# Mutating a minibinder against LIM and SH3 domain protein 1

The surface that this minibinder covered on LIM and SH3 domain protein 1 was mostly helical, with a neighbouring strand and loops at its edge. It presented small polar side chains, nonpolar patches and several positively charged groups.

Target sequence: MNPNCARCGKIVYPTEKVNCLDKFWHKACFHCETCKMTLNMKNYKGYEKKPYCNACATRRSLRRTRAKVSA

Starting binder, 89 residues: PEEEEGEEDPEAVRRLADVLGGPENLQNMVNVFVDVAIDLGLNFREATNDVFRDLNLPAEHKRAFLVKVRRRARVVRKARGLHHQQQQQ

Predicted complex (target, then binder):
């Protein structure tokens, strides 16, 4: 009936449910993988199926650009 | 010969902020972009293209973003004392 949180594995009740990246999360568990900033449906970016804030997603992208230039 | 280096279009900035989840999120992204791109010596236009591709952002917002990051970069370079070669990036 109720889904399990993709981060902590515990049941997510409707009042705290976030549905992003084809998964369900507690509001507190839906945070940036890098800086742990709390995210919501309006400010997250999905990168490699994980949630990031815009800033950390940007940093990851720029580091990939550097790798291409260095190669 | 005044360059069209950064006249902000308030409507375009608002639309970009909406796509990014609000003006605070836009500003955070701009700050990180500039700091990292300067540190790594990246071309701002190419880096913007890559970031928008990687984050799956609509290309129509690139110009507004590029204006903001170029304006921010001028401030950051002055604060860091990086005045040797001011370039249009």

Every structure and every effect on binding described here was computed, not measured. Each mutant was made from the best binder so far, called the baseline, and compared with it.

## Leucine 42 to phenylalanine

Binder Leu42, in a loop, lay against target Leu62. With phenylalanine there, the model expected essentially unaltered binding. The ring kept that contact and also reached target Thr65 and Arg66, so the site seemed to have room for a larger hydrophobic group without rewarding it. Leucine was retained.

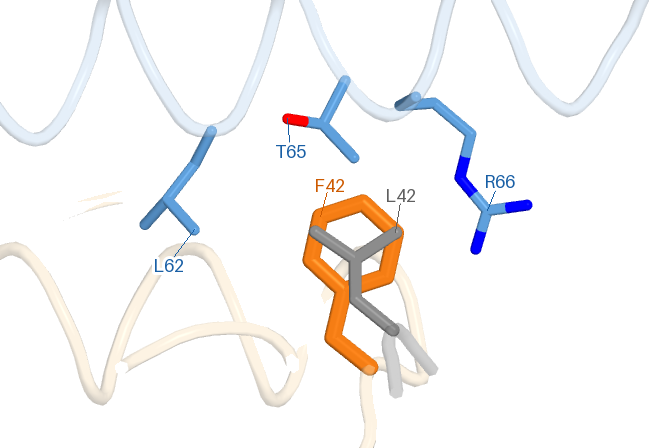
Leucine 42 to phenylalanine beside target Leu62, Thr65 and Arg66, with the old side chain gray, the new one orange and target residues blue. Dashes in these pictures mark polar contacts in a single prediction; the discussion ignores those that don't recur across predictions.

## Alanine 47 to methionine

Binder Ala47, in helix 3, only grazed target Leu62. The methionine mutant was predicted to have lower affinity and was discarded. The model could not place it reliably on the target, so its contacts offered no explanation, although a long side chain may have crowded a space suited to a methyl group.

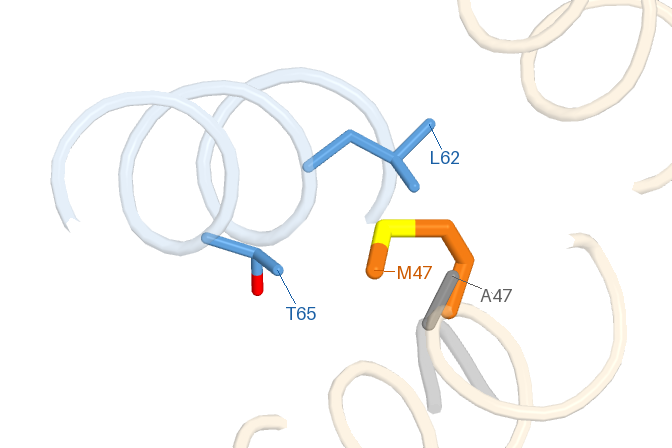
Alanine 47 to methionine, with target Leu62 and Thr65.

## Valine 32 to alanine

Binder Val32, in helix 2, rested on target Ala55 and Arg59. Changing it to alanine was predicted to leave the binder better able to bind, and this mutant became the baseline.

Alanine kept both contacts, while binder Val36, a turn further along, gained contact with target Arg59 and Arg63. The smaller side chain probably let the helix settle closer, outweighing the loss of a salt bridge between binder Asp54 and target Arg64.

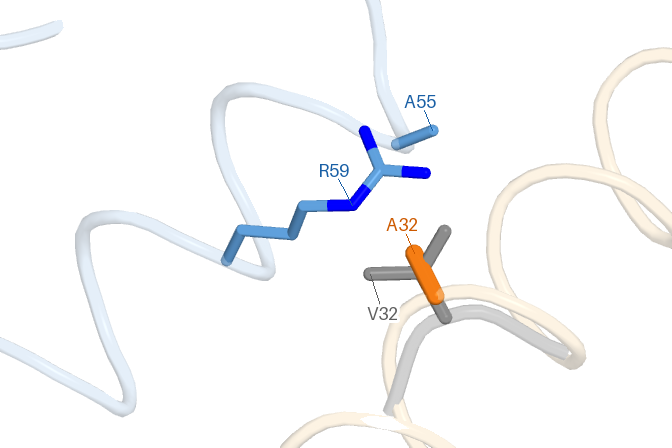
Valine 32 to alanine, with target Ala55 and Arg59.

## Leucine 57 to valine

Binder Leu57, in the loop after helix 3, leaned on target Lys45. The valine mutant was expected to roughly equal the baseline in binding and was not adopted. The shorter side chain only brushed the lysine, suggesting that leucine's contact had contributed little.

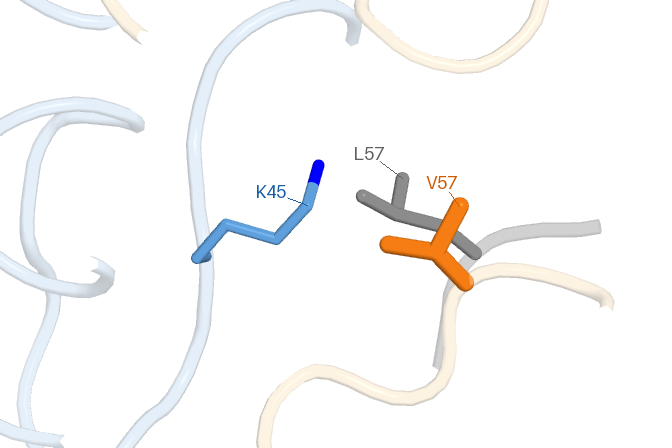
Leucine 57 to valine, with target Lys45.

## Leucine 55 to asparagine

In the baseline, binder Leu55 of helix 3 touched target Ala57. Asparagine there yielded a binder predicted to grip the target more firmly, and it was carried forward. The new residue lay against target Lys45 instead. A compact amide may have suited this charged neighbourhood better than a hydrocarbon, though the contacts did not settle the reason.

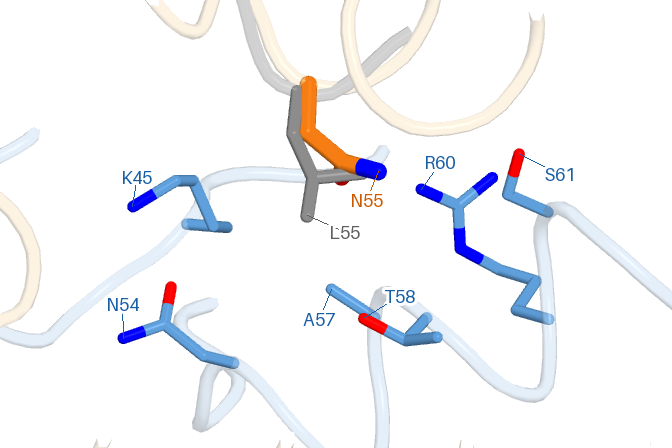
Leucine 55 to asparagine, with target Lys45, Asn54, Ala57, Thr58, Arg60 and Ser61.

## Asparagine 28 to aspartate and leucine 57 to tyrosine

Binder Asn28, in helix 2, made glancing contact with target Met37 and Ala55, while binder Leu57 still rested on target Lys45. Given both mutations, the model expected improved binding, and the pair entered the baseline.

Asp28 remained as peripheral as the asparagine. Tyr57 lay against target Lys45 and Asn54 and hydrogen-bonded to the latter, while binder Asn55 exchanged its packing against Lys45 for a backbone hydrogen bond. Tyrosine's flat ring and polar hydroxyl offered a plausible explanation, but aspartate also added negative charge near a basic target. Neither mutation was tested alone, so neither could be credited.

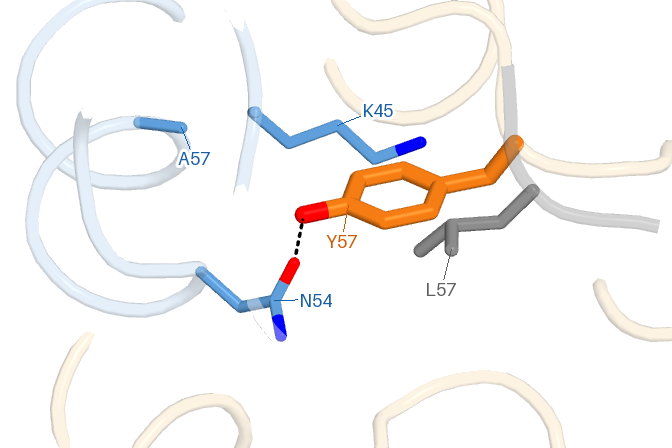
Leucine 57 to tyrosine, with target Lys45, Asn54 and Ala57.

## Aspartate 50 to tyrosine and arginine 71 to lysine

Binder Asp50, in helix 3, hydrogen-bonded to target Thr65, whereas binder Arg71, in helix 4, had no lasting contact. The double mutant was predicted to have much lower affinity and was rejected.

Tyr50 lay against target Ser61 and Thr65 without the hydrogen bond, and Lys71 stayed off the interface. Binder Leu42 reached target Val69, but binder Val51 lost target Thr58, and binder Asn25 lost the hydrogen bond and packing it had by then formed with target Asn43. Position 50 was the likelier cause, though this pair alone could not establish that.

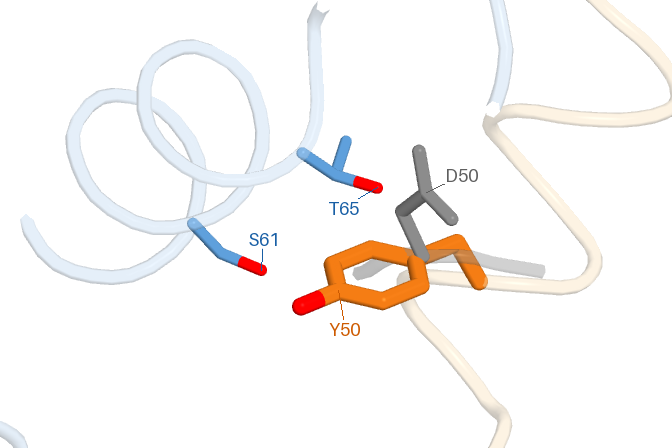
Aspartate 50 to tyrosine, with target Ser61 and Thr65.

## Glutamate 46 to glutamine

Binder Glu46, in helix 3, had no persistent contact with the target. Glutamine was predicted to leave the binder about as able to bind, and the baseline stood. The amide found no partner either, so this negative charge appeared dispensable.

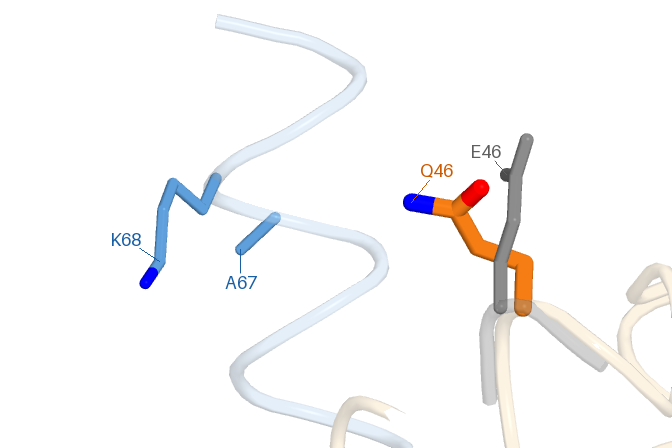
Glutamate 46 to glutamine, with target Ala67 and Lys68.

## Aspartate 50 to tyrosine

Binder Asp50, the hydrogen-bond partner of target Thr65, was next mutated alone. The mutant was expected to fall far short of the baseline in binding and was dropped.

Tyrosine again lay against target Ser61 and Thr65, and binder Asn25 and Val51 lost the same contacts as before. This mutation was therefore sufficient for a large penalty. Replacing a short hydrogen-bond acceptor with a bulky ring probably disturbed the seating of the whole binder.

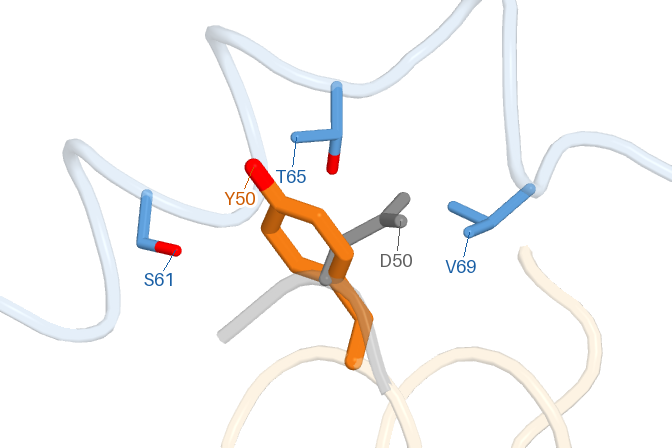
Aspartate 50 to tyrosine, with target Ser61, Thr65 and Val69.

## Valine 51 to methionine

Binder Val51, in helix 3, sat against target Thr58 and Leu62. Methionine yielded a binder predicted to grip far less firmly, so valine stayed.

Met51 touched only Thr58. Binder Asn25 parted from target Asn43, and binder Asp54 lost its hydrogen bond to target Ser61. Methionine is also hydrophobic, so the likely problem was its length in a space that fitted a short, branched side chain.

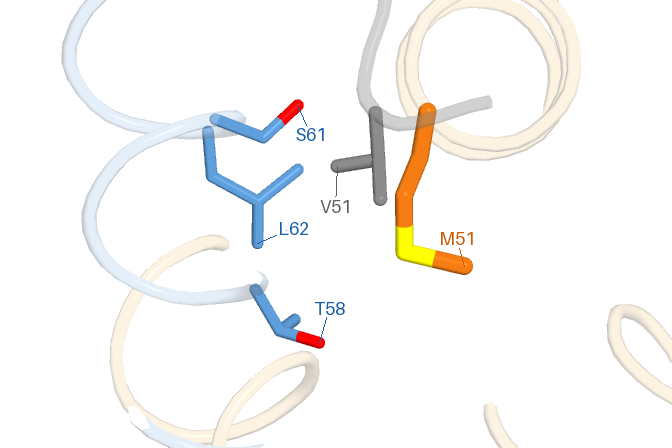
Valine 51 to methionine, with target Thr58, Ser61 and Leu62.

## Valine 51 to tyrosine

The same valine, lying against target Thr58 and Leu62, was changed to tyrosine. The model expected greatly diminished binding, and the mutant was set aside.

Tyr51 hydrogen-bonded to target Thr58 and touched Ser61 but lost Leu62, while binder Asp50 came to rest on target Thr65. Hydrogen bonds from the binder's Leu20 backbone to target Asn54 and from binder Asn25 to target Asn43 disappeared, as did contact between binder Val36 and target Arg63. As with methionine, extra bulk apparently spoiled the fit, and a new hydrogen bond did not compensate.

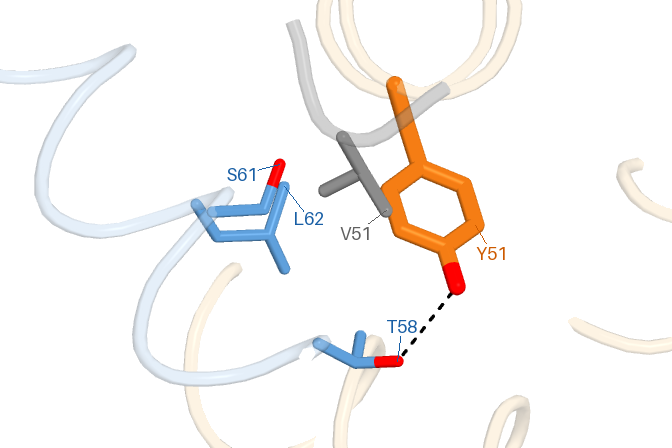
Valine 51 to tyrosine, with target Thr58, Ser61 and Leu62.

## Asparagine 43 to serine and aspartate 50 to tyrosine

The binder's own Asn43, in a loop, had no stable contact, while binder Asp50 bonded to target Thr65. This pair of mutations was predicted to lower affinity sharply and was not kept.

Ser43 made no contact, and Tyr50 again lay against target Ser61 and Thr65. The binder lost its hydrogen bonds to target Asn43 and Ser61 and the contact of Val51 with target Thr58. Tyrosine alone had caused a large drop, and serine evidently did not rescue it.

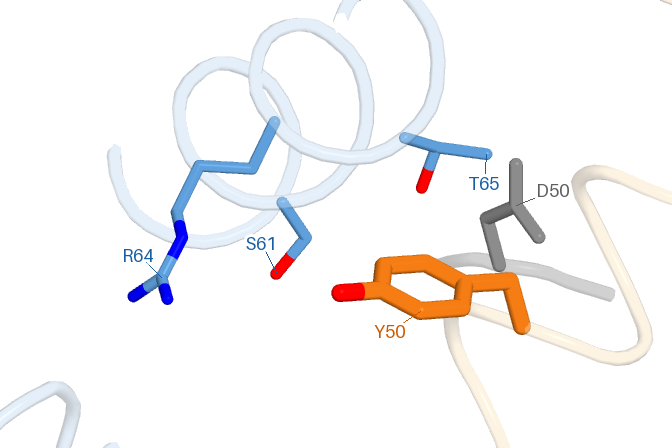
Aspartate 50 to tyrosine, with target Ser61, Arg64 and Thr65.

## Asparagine 43 to serine and glutamate 46 to glutamine

Neither binder Asn43 nor Glu46 engaged the target consistently. Mutating both was predicted to leave the binder about equally able to bind, so the baseline was unchanged. Neither replacement found a partner, consistent with both positions lying outside the working interface.

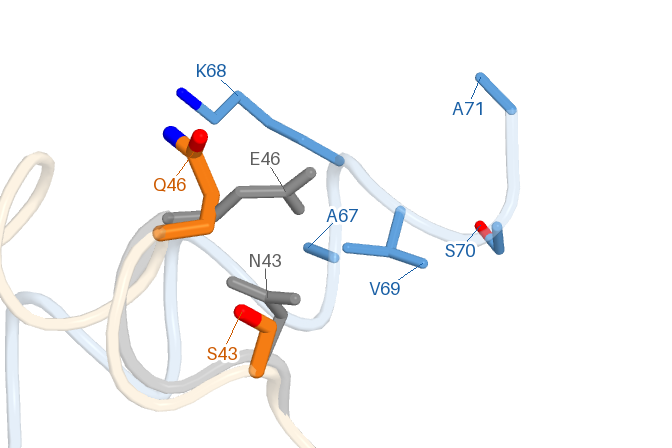
Asparagine 43 to serine and glutamate 46 to glutamine, with target Ala67, Lys68, Val69, Ser70 and Ala71.

## Aspartate 54 to tyrosine and tyrosine 57 to tryptophan

Binder Asp54, in helix 3, touched and hydrogen-bonded to target Ser61. Binder Tyr57 lay against target Lys45 and Asn54, bonding to the latter. The double mutant was expected to bind far more weakly than the baseline and was discarded.

The binder shifted on the target. Tyr54 met target Lys45 and Tyr47 and bonded to the Gly46 backbone, while Trp57 held no contact. Binder Leu42 gained target Arg66 and binder Asn55 formed a hydrogen bond with Lys45, but binder Leu20 and Asn25 lost their hydrogen bonds. Both mutations added bulk and removed a polar contact, so either could have been responsible.

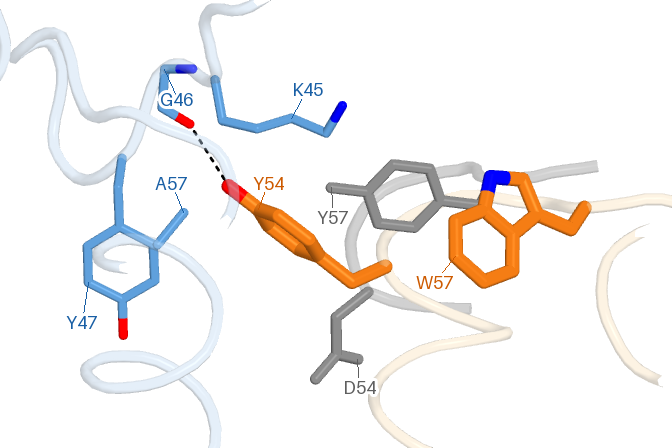
Aspartate 54 to tyrosine and tyrosine 57 to tryptophan, with target Lys45, Gly46, Tyr47 and Ala57 and the old binder superimposed on the new pose.

## Tyrosine 57 to arginine

Binder Tyr57, the partner of target Lys45 and Asn54, was then mutated alone. Arginine yielded a binder predicted to grip much less firmly, and tyrosine was retained.

Arg57 did not engage the target. The binder's hydrogen bonds to target Asn43 and Ser61 were lost, along with the contact of Val51 with target Thr58. Since valine had earlier been tolerated here with little contact, lost packing was probably not the whole cause. Repulsion from target Lys45 may have added to it.

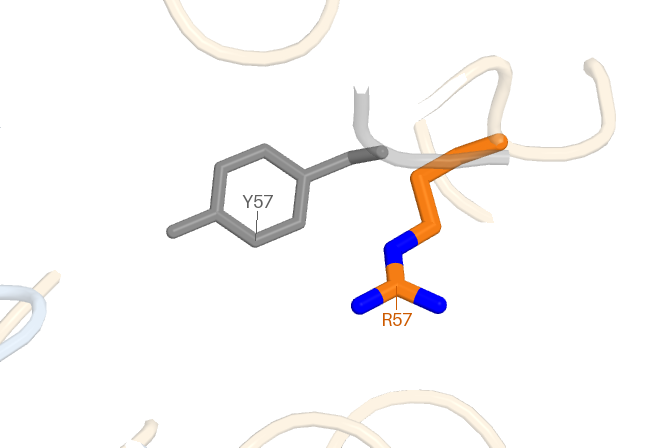
Tyrosine 57 to arginine, with the old binder superimposed on the new pose and no target residue near enough to draw.

## Asparagine 43 to glutamate

Binder Asn43 had no regular partner on the target. Given glutamate, the model expected much the same binding, and the mutation was not adopted. Glu43 also made no lasting contact, suggesting that negative charge at this position was of little use, even against a basic target.

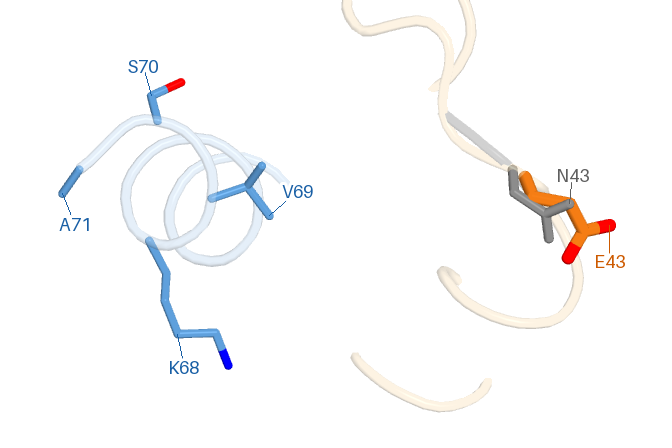
Asparagine 43 to glutamate, with target Lys68, Val69, Ser70 and Ala71.

## Glutamate 4 to tryptophan

Binder Glu4, in the acidic amino-terminal loop, made no sustained contact. The tryptophan mutant was predicted to preserve affinity and did not replace the baseline. Its ring remained unengaged, presumably because this loop did not hold it against the target.

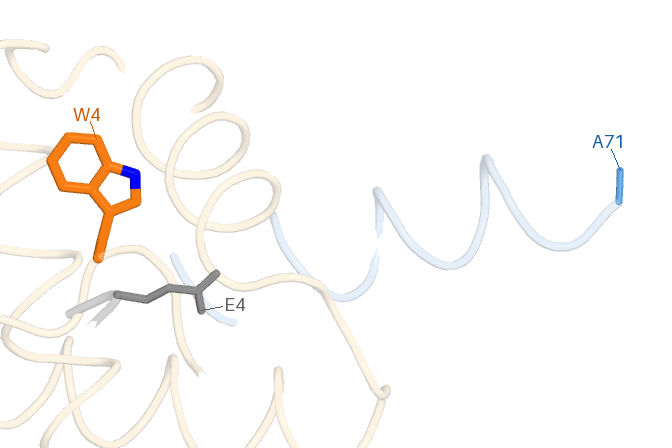
Glutamate 4 to tryptophan, with target Ala71.

## Glutamate 46 to aspartate

Binder Glu46 still lacked a steady partner. Shortening it to aspartate was predicted to leave the binder about as able to bind, and glutamate stayed. Like glutamine, aspartate made no stable contact, so neither length nor charge seemed important among these residues.

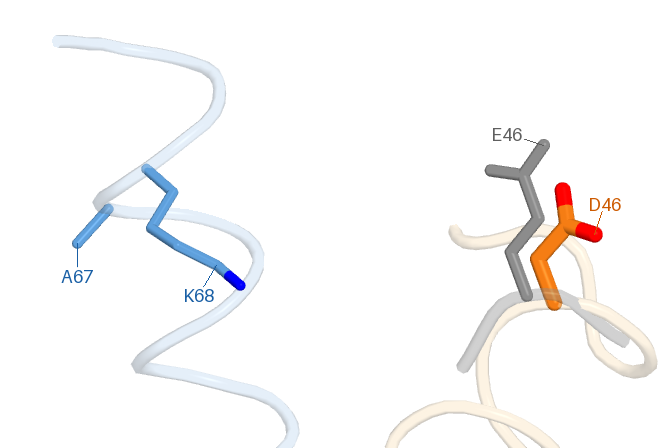
Glutamate 46 to aspartate, with target Ala67 and Lys68.

## The final binder and what the target wanted

The best design combined valine 32 to alanine, leucine 55 to asparagine, asparagine 28 to aspartate and leucine 57 to tyrosine. Its interface was modelled with confidence, and it was predicted to bind far better than the starting design.

Final binder: PEEEEGEEDPEAVRRLADVLGGPENLQDMVNAFVDVAIDLGLNFREATNDVFRDNNYPAEHKRAFLVKVRRRARVVRKARGLHHQQQQQ

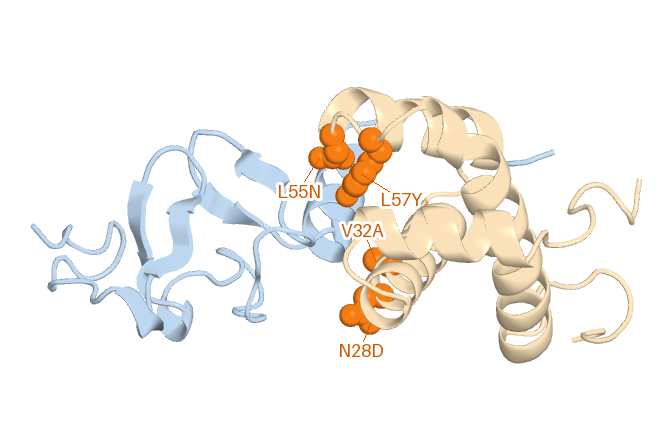
The final complex, with the target pale blue, the binder pale orange and side chains differing from the start shown as orange spheres.

The predictions favored a close hydrophobic fit around target Leu62, supplied by binder Phe33, Val36, Leu42 and Val51, with Leu40 against target Arg63. Small side chains suited the tight positions: alanine at 32 and 47, and valine at 51.

Around this core, they favored well-placed polar groups. Binder Asp50 and Asp54 bonded to target Thr65 and Ser61, and Asn55 and Tyr57 met the edge formed by target Lys45 and Asn54. The binder's Leu20 backbone and Asn25 added hydrogen bonds to target Asn54 and Asn43, although those positions were never mutated.

The changes to avoid, according to the predictions, were bulky residues at binder positions 47, 50 and 51, arginine at 57, and enlarging 54 and 57 together. Mutations at 4, 43 and 46 made little difference, and new contacts were no guarantee of a gain, particularly when established ones were lost.